The target was a DUF5348 domain-containing protein from Methanosarcina, possibly one domain of a longer chain, and the binder was a 119-residue nanobody.

Target sequence: MKRKFQSGNDYLVLYDCGTAFLRYGNSSPVKCDYYECGDFITIRLGGDTMQMRIEEGGISSFTGDRWEEIYPFDIAA

Starting nanobody: QVQLVESGGGLVQAGGSLRLSCAASGSTDNILAMGWYRQAPGKQRELVATILIIGSIAYADSVKGRFTISRDNAKNTVYLQMNSLKPEDTAVYYCRHSVAEGLEAVEYWGQGTQVTVSS

Modelled complex:
Amino acid sequence: MKRKFQSGNDYLVLYDCGTAFLRYGNSSPVKCDYYECGDFITIRLGGDTMQMRIEEGGISSFTGDRWEEIYPFDIAA
Amino acid sequence: QVQLVESGGGLVQAGGSLRLSCAASGSTDNILAMGWYRQAPGKQRELVATILIIGSIAYADSVKGRFTISRDNAKNTVYLQMNSLKPEDTAVYYCRHSVAEGLEAVEYWGQGTQVTVSS
């Protein structure tokens, strides 16, 4: 199963295997790892980690940046 | 590739302030994270502050409330404003960026700038 969160041209895609892909700004997508615990997703991006809060319909950062969840039917292959 | 150049270090008395700058050059469109680490003599390098391109900011507990990280995307520059400096802040401060190359996040480091806080 895969989940996609998006804000404009930026996205985070999560696969059940613990792999994620992040695209932000003008950068190419990058493969990273993630895990879920409670209401949080933790993403490992190279040597960095960050947490995003899982909310109804999306995810957010400490600073309130919000990415909306794109439902599977909207991103079906 | 990305090249990083730090500036703004120096000698300051306790309670003083310094502002560090890190200018990035090269292939800067793929920067994913920007940050500052420090290493005091005989100690391991430790995170001071990092800002991820998606807006997450993290600080070491020892600097919260005193240090502020910020960036200027137009100039590919990240700053560390250091206020209320203490002797224990004495260290070499390194700029570090994480950059997307292919499908991987790759780290780049500056050469470091010395910050010395006298009591």
């Amino acid at each position: 199963m895969k989940r996609k969160f998006q804000s404009g041209n930026d996205y985070l895609v999560l696969y059940d295997c613990g792999t994620a892909f992040l695209r932000y700004g003008n950068s190419s997508p990058v493969k990273c790892d993630y895990y879920e615990c409670g209401d949080f997703i933790t993403i490992r991006l190279g040597g960095d980690t960050m947490q995003m809060r899982i909310e109804e319909g999306g995810i957010s950062s400490f600073t309130g940046d919000r990415w909306e969840e794109i439902y599977p039917f909207d991103i079906a292959a | 590739q990305v090249q990083l150049v730090e500036s703004g270090g120096g000698l300051v008395q306790a309670g003083g302030s310094l502002r560090l700058s890190c200018a990035a050059s090269g292939s800067t469109d793929n920067i994913l994270a920007m940050g500052w680490y420090r290493q005091a003599p005989g100690k391991q390098r430790e995170l001071v502050a990092t800002i991820l391109i998606i807006g997450s900011i993290a600080y070491a507990d020892s600097v919260k409330g005193r240090f502020t990280i910020s960036r200027d995307n137009a100039k590919n520059t990240v700053y560390l404003q250091m206020n209320s400096l203490k002797p224990e802040d004495t260290a070499v401060y390194y700029c570090r960026h994480s950059v997307a190359e292919g499908l991987e996040a790759v780290e780049y480091w500056g050469q470091g700038t010395q910050v010395t806080v006298s009591s």

The site comprised strand residues, including the target's L22, L45, D48, M50 and W67, and neighboring loop residues such as Y24, S28 and F62. Numbering is sequential along each chain rather than by an antibody scheme. All structures and binding effects were computed, not measured, and may be mistaken.

Every change was made in the nanobody, and each mutant was compared with the working design, initially the starting sequence.

## Mutant 1

G55K in CDR2 and A100L in CDR3 were together predicted to be deleterious. Neither this mutant nor the starting design could be placed reliably on the target, so contacts offered no explanation.

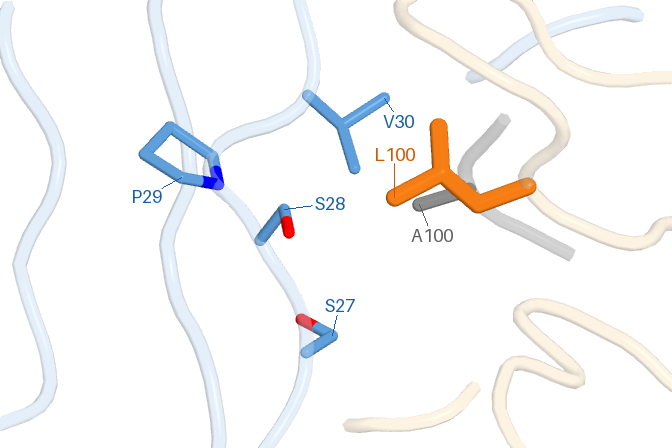
A100L near target S27, S28, P29 and V30, with the old side chain gray, the new one orange and target residues blue. Only one of the repeated predictions is pictured each time, with dashes for its possible hydrogen bonds; the text follows the consensus of the predictions, so the two can differ.

## Mutant 2

Predicted affinity was lower with A33K in CDR1 plus I53L and I54E in CDR2. Two charges replaced nonpolar side chains, but their surroundings remained uncertain.

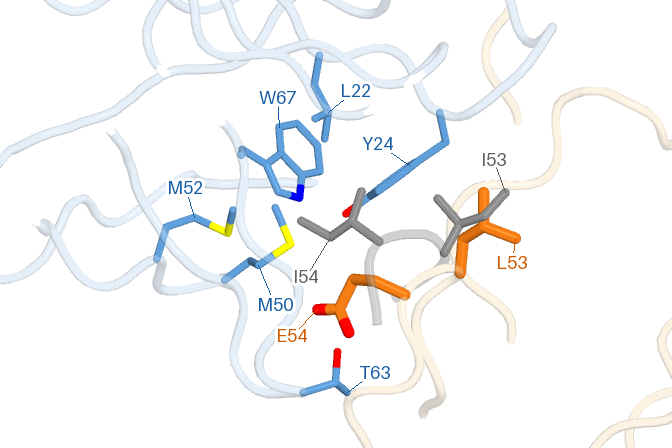
I53L and I54E near target L22, Y24, M50 and W67.

## Mutant 3

S56F in CDR2 with S98I in CDR3 was predicted to be neutral. Replacing two serines with hydrophobic residues left the binding mode unresolved, and neither change was kept.

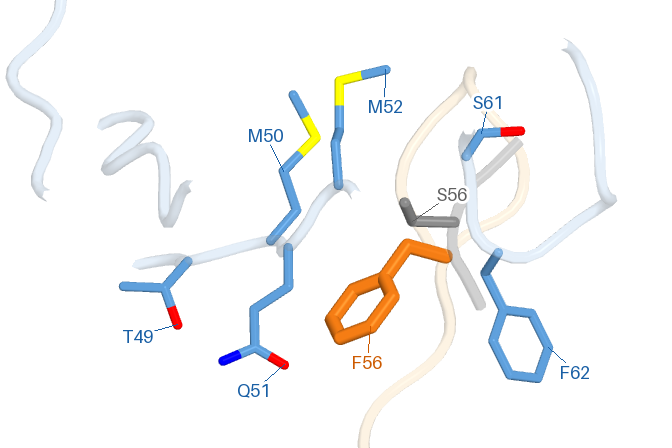
S56F near target M50, Q51 and F62.

## Mutant 4

Combining S56L with the CDR3 changes L103E and E104W lowered predicted affinity. Again, no dependable complex emerged to show why.

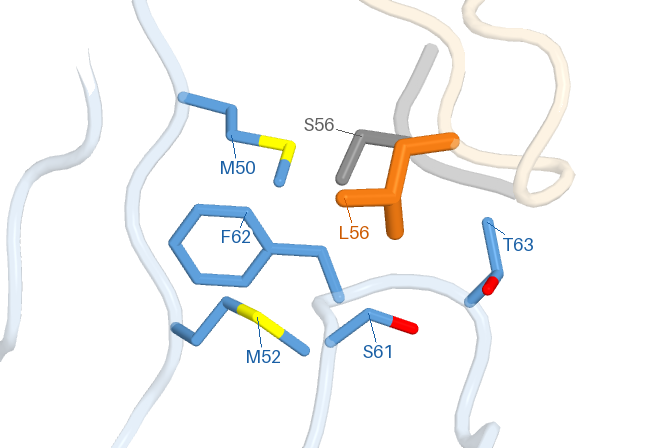
S56L near target M50, S61 and F62.

## Mutant 5

Two tyrosines, N30Y in CDR1 and I53Y in CDR2, were predicted to be deleterious. The added rings found no well-defined partners.

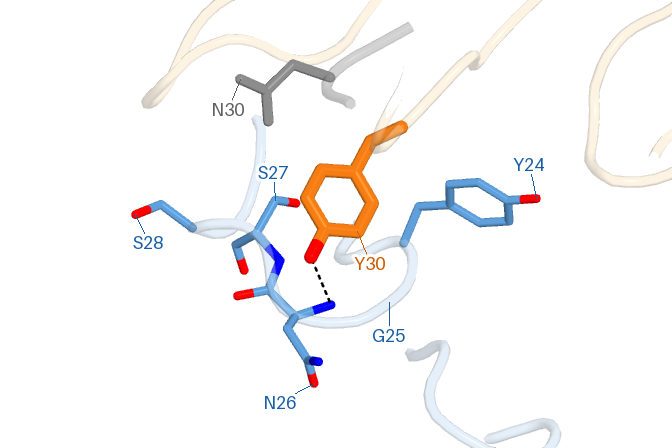
N30Y near target Y24, N26 and S27.

## Mutant 6

Pairing N30Y with A100Y also gave lower predicted affinity. The placement stayed unclear, and the shared N30Y was never tested alone.

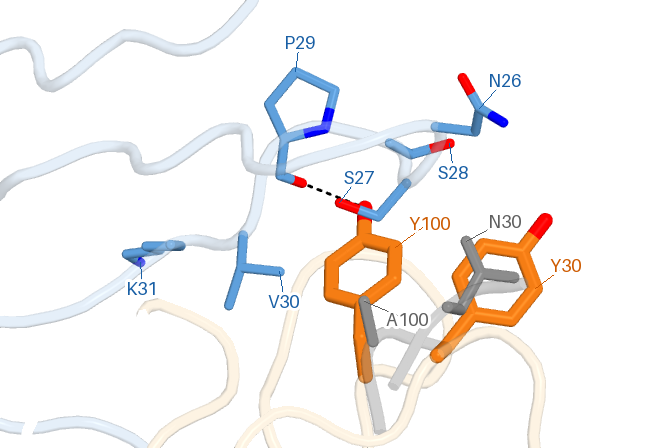
N30Y and A100Y near target S27, S28, P29 and V30.

## Mutant 7

With D29Q in CDR1 and S98Y in CDR3, predicted affinity fell. There were no trustworthy contacts to interpret, and the starting sequence remained the working design.

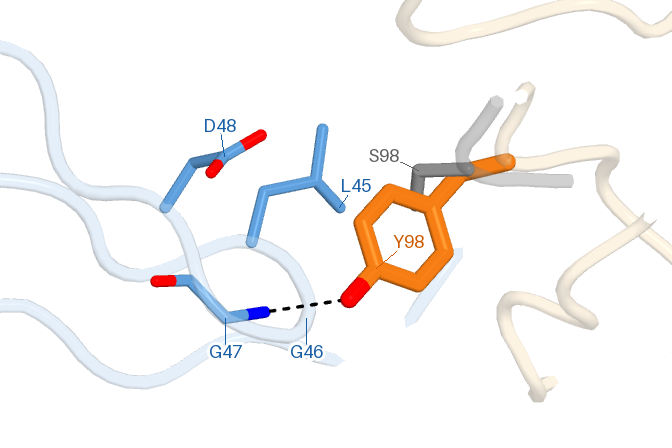
S98Y near target L45, G46, G47 and D48.

## Mutant 8

The adjacent CDR2 changes I53F and I54T were predicted to be beneficial, and a well-defined complex appeared. F53 nestled against target L22, Y24, M50 and W67, a hydrophobic patch suited to an aromatic ring. T54 met target M50 and S61, and its backbone hydrogen-bonded to target T63. Their separate contributions were unknown, and both entered the working design.

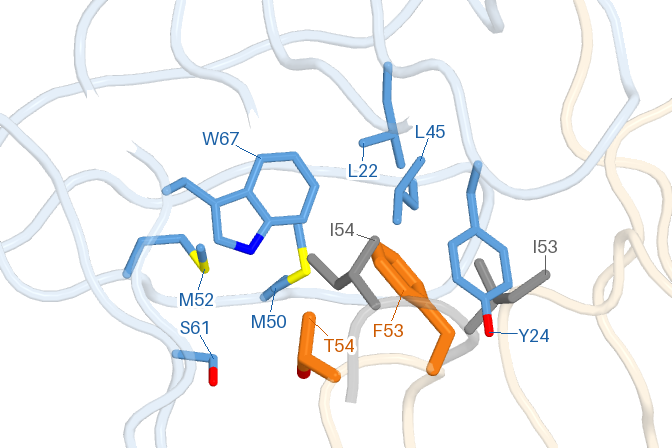
I53F and I54T near target L22, Y24, M50, S61 and W67.

## Mutant 9

F53R with the reversion T54I reduced predicted affinity. The defined complex disappeared, along with both residues that had accompanied its arrival. Arginine's charge probably suited the hydrophobic patch poorly, though losing the threonine may also have mattered.

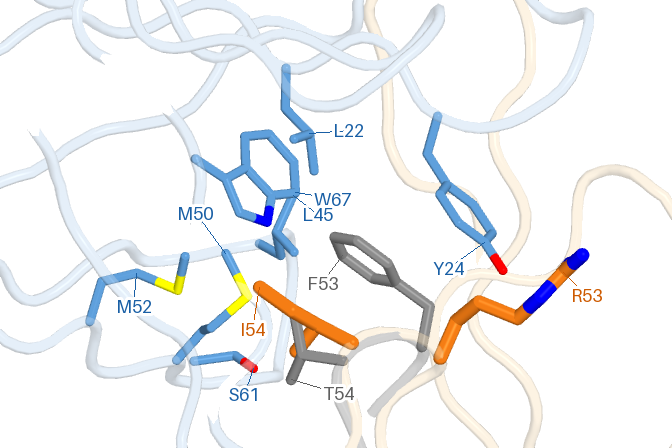
F53R and T54I, laid onto the earlier design's pose, near target L22, Y24, M50 and W67.

## Mutant 10

Predicted affinity was much higher with L52F, S56F and S98I. Binder L52 had touched target D48 and M50, while F52 also reached L45 and T49. F56 added target M50 and Q51 to the serine's contact with F62, and I98 rested against target L45, which S98 had only grazed. Binder Y37 and T50 gained hydrogen bonds to target D48, although T54 lost its bond to T63.

Greater hydrophobic burial plausibly explained the gain. S56F and S98I had been predicted to be neutral in mutant 3, so either they needed the altered CDR2 or L52F supplied most of the benefit. All three were carried forward.

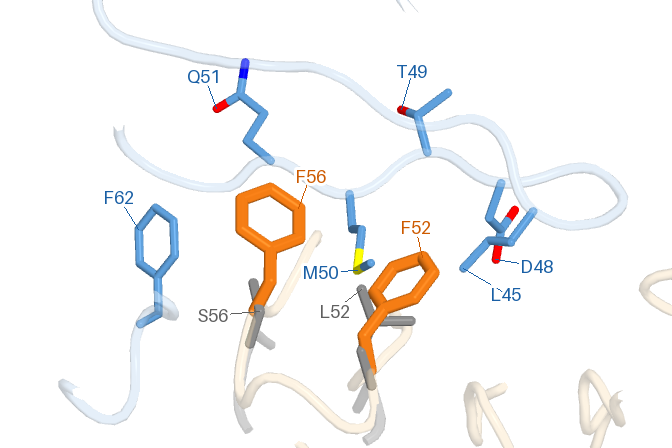
L52F and S56F near target L45, D48, M50, Q51 and F62.

## Mutant 11

I31M in CDR1, F53H and G102L in CDR3 were predicted to be strongly deleterious. The smaller, more polar H53 kept target Y24 and M50 but lost L22 and W67. L102 lacked the glycine's backbone hydrogen bond to target S28. Either loss could have contributed, whereas binder position 31 only brushed target Y24 before and after.

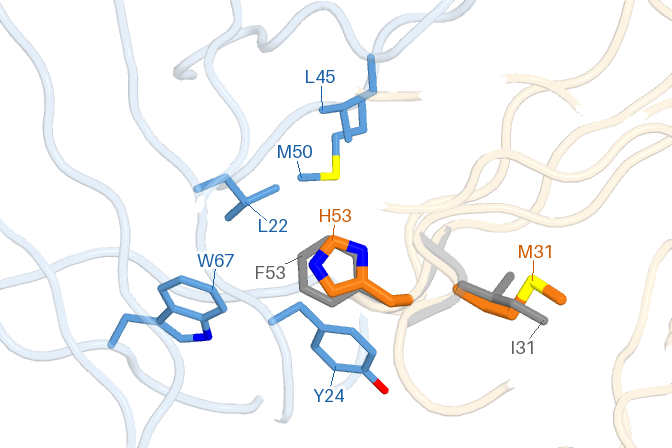
F53H and I31M near target L22, Y24, M50 and W67.

## Mutant 12

Predicted affinity dropped sharply with I31V, I98N and A105V. N98 replaced isoleucine's nonpolar contact with target L45 by a hydrogen bond to its backbone. Binder T50 lost target D48, and binder E107 lost its bond to the backbone of target G47. V105 in CDR3 reached target V30 and G46 as well as L45, and binder T54 gained backbone bonds, but these apparently could not compensate.

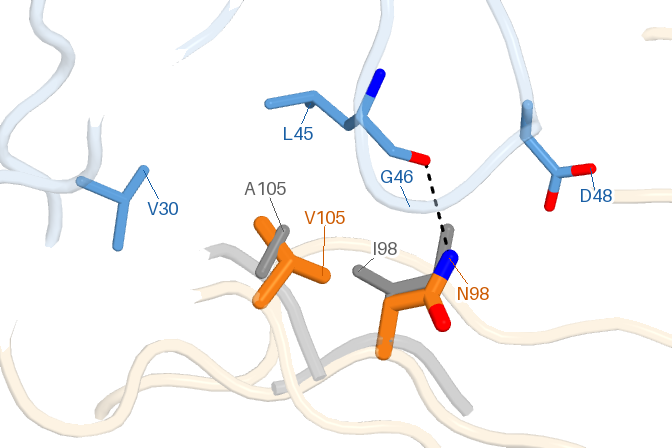
I98N and A105V near target V30, L45, G46 and D48.

## Mutant 13

F56I together with L103F was predicted to be deleterious. I56 kept target M50 but traded Q51 and F62 for M52 and S61, giving up contact between two aromatic residues. F103 retained the backbone bond to target K31 and added contacts with S28 and P29. However, binder G102 lost its bond to target S28 and A105 left target L45, so either loop could have been responsible.

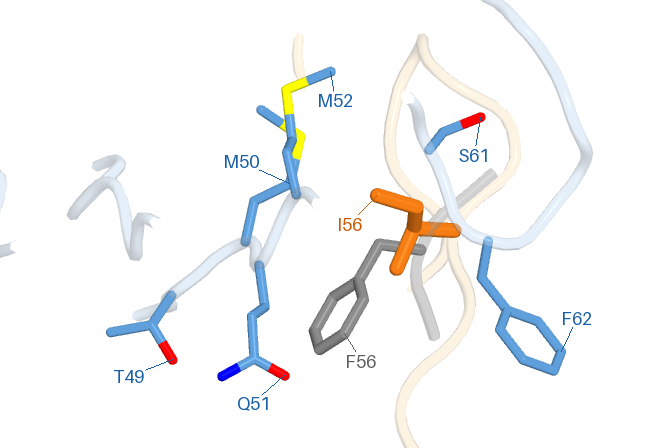
F56I near target M50, Q51, M52, S61 and F62.

## Mutant 14

The combination of L32D in CDR1, G102S and A105H gave much lower predicted affinity, and the nanobody could no longer be placed reliably. L32 had lain against target Y24 and L45, and A105 against L45. A charge and a bulky polar ring probably fitted this nonpolar surface badly.

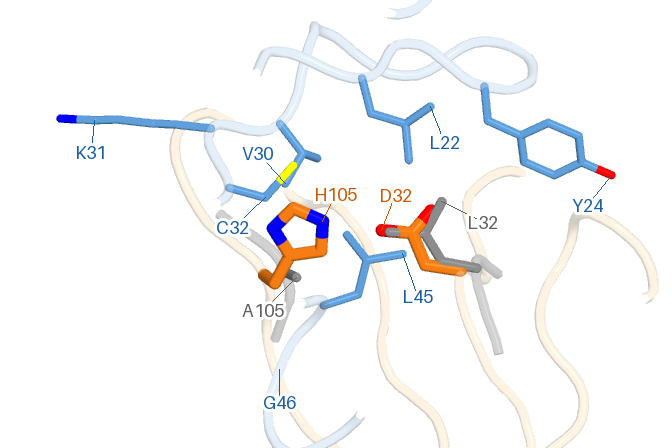
L32D and A105H, laid onto the earlier design's pose, near target L22, Y24, V30 and L45.

## Mutant 15

L32W with T54S was predicted to be highly deleterious. Here too the binding mode became uncertain. Tryptophan may have been too large for leucine's place beside target Y24 and L45, while serine lacked the methyl group of a threonine that had contacted target M50.

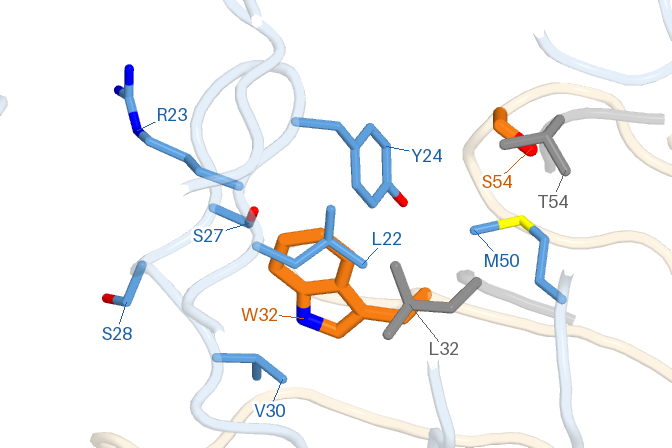
L32W and T54S near target L22, Y24, V30 and M50.

## Mutant 16

Reverting with F52L while adding E107Q in CDR3 lowered predicted affinity greatly. L52 no longer reached target L45 or T49, and Q107 lost glutamate's hydrogen bond to the backbone of target G47. Binder Y37 also lost target D48, and F56 lost target M50. This suggested that the ring at 52 supported neighboring contacts, although E107Q confounded the comparison.

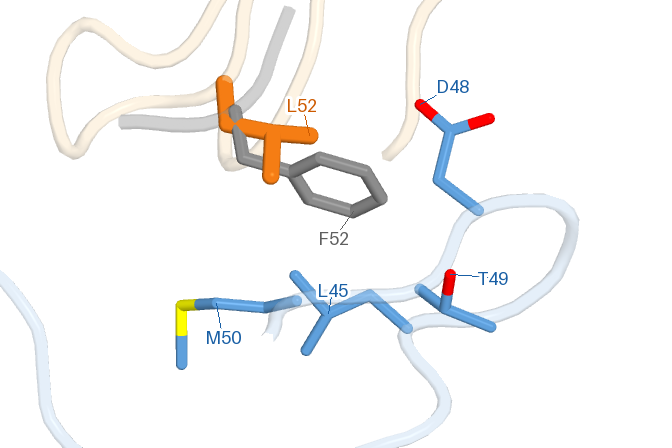
F52L near target L45, D48, T49 and M50.

## Mutant 17

F52P, G55R and E104T together were predicted to be very deleterious. Of phenylalanine's partners, P52 retained only target M50, which binder T54 lost. R55 formed a salt bridge with target D10 and a backbone bond to T63, apparently too little to offset the lost packing. Binder position 104 stayed at the fringe, near target V30.

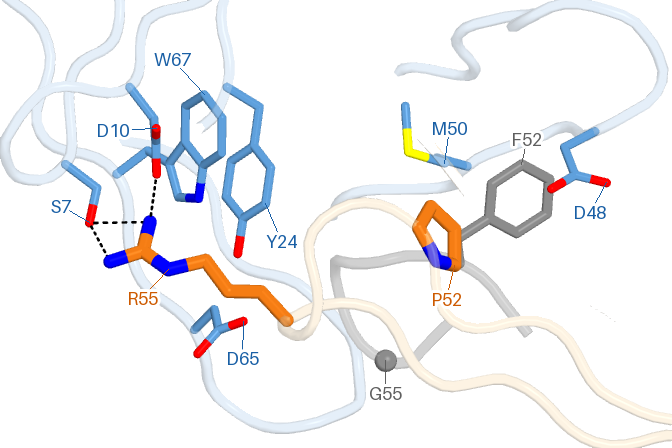
F52P and G55R near target D10, D48, M50 and D65.

## Mutant 18

With L32Y and the CDR2 change A58N, predicted affinity was higher. Y32 kept leucine's contacts with target Y24 and L45 and added L22, R23 and V30. It also hydrogen-bonded to target S27 and the backbones of L22, Y24 and S28. Unlike aspartate or tryptophan, tyrosine offers a single ring tipped with a hydroxyl, which seemed to match this partly polar niche.

N58 hydrogen-bonded to target D48, whereas alanine had made no steady contact. Binder Y37 lost its own bond to D48, and F53 lost target M50, while T54 gained target W67. Both changes joined the working design, with the credit undivided.

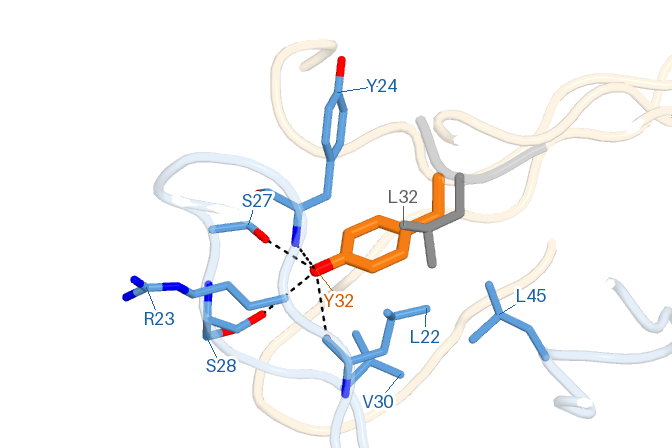
L32Y near target L22, R23, Y24, S27, S28, V30 and L45.

## Mutant 19

G55V, F56Y and I98T resulted in far lower predicted affinity. Y56 held target F62 but lost M50 and Q51. T98 exchanged contact with target L45 for a hydrogen bond to D48, and binder Y32 lost target L22 and R23. V55 gained contact with target T63, but as in mutant 12, trading packing for polarity at 98 appeared costly.

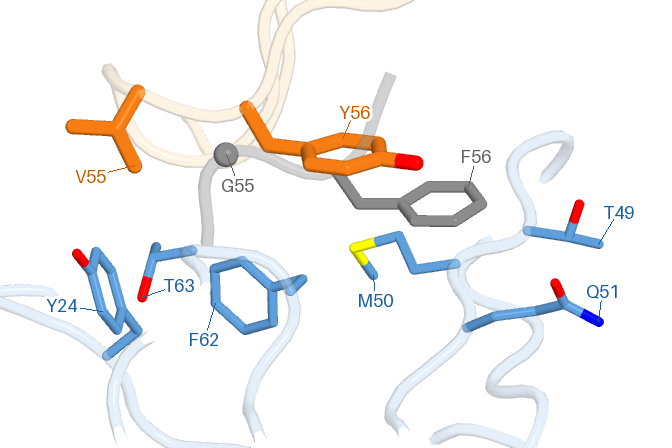
G55V and F56Y near target M50, Q51, F62 and T63.

## What the predictions favored

Mutant 18 was the best design overall, with a confidently modelled interface and much higher predicted affinity than the start. It carried L32Y, L52F, I53F, I54T, S56F, A58N and S98I.

Final nanobody: QVQLVESGGGLVQAGGSLRLSCAASGSTDNIYAMGWYRQAPGKQRELVATIFFTGFINYADSVKGRFTISRDNAKNTVYLQMNSLKPEDTAVYYCRHIVAEGLEAVEYWGQGTQVTVSS

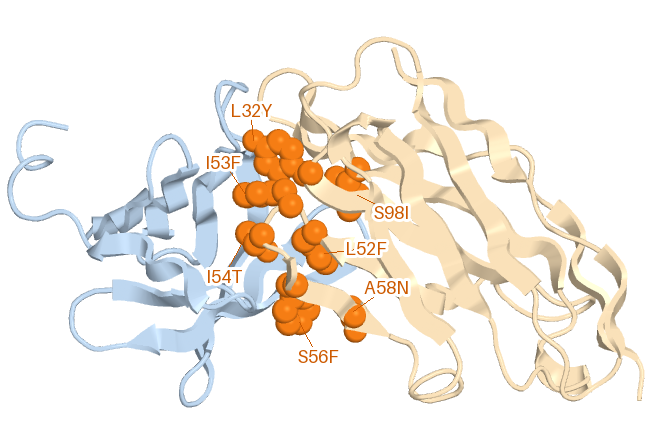
The final complex, with the target pale blue, the binder pale orange and side chains that differ from the start as orange spheres.

The predictions favored an aromatic CDR2, with F52 against target L45 and M50, F53 against target L22, Y24 and W67, and F56 against target M50, Q51 and F62. Threonine suited binder position 54 between these rings. In CDR1, Y32 combined packing with hydrogen bonds, while in CDR3 the nonpolar I98 and small A105 covered target L45.

Polar partners completed the interface. Target D48 received hydrogen bonds from binder T50 and N58 and a salt bridge from binder R96. Binder G102, L103 and E107 hydrogen-bonded to target S28, K31 and G47, respectively.

Because changes always came in groups, the warnings are inferences. The predictions argued against smaller residues at binder position 52, charged or polar ones at 53 and 98, aspartate or tryptophan at 32, and replacing F56 or G102. New hydrogen bonds or salt bridges did not rescue mutants that gave up hydrophobic packing at 52 or 98.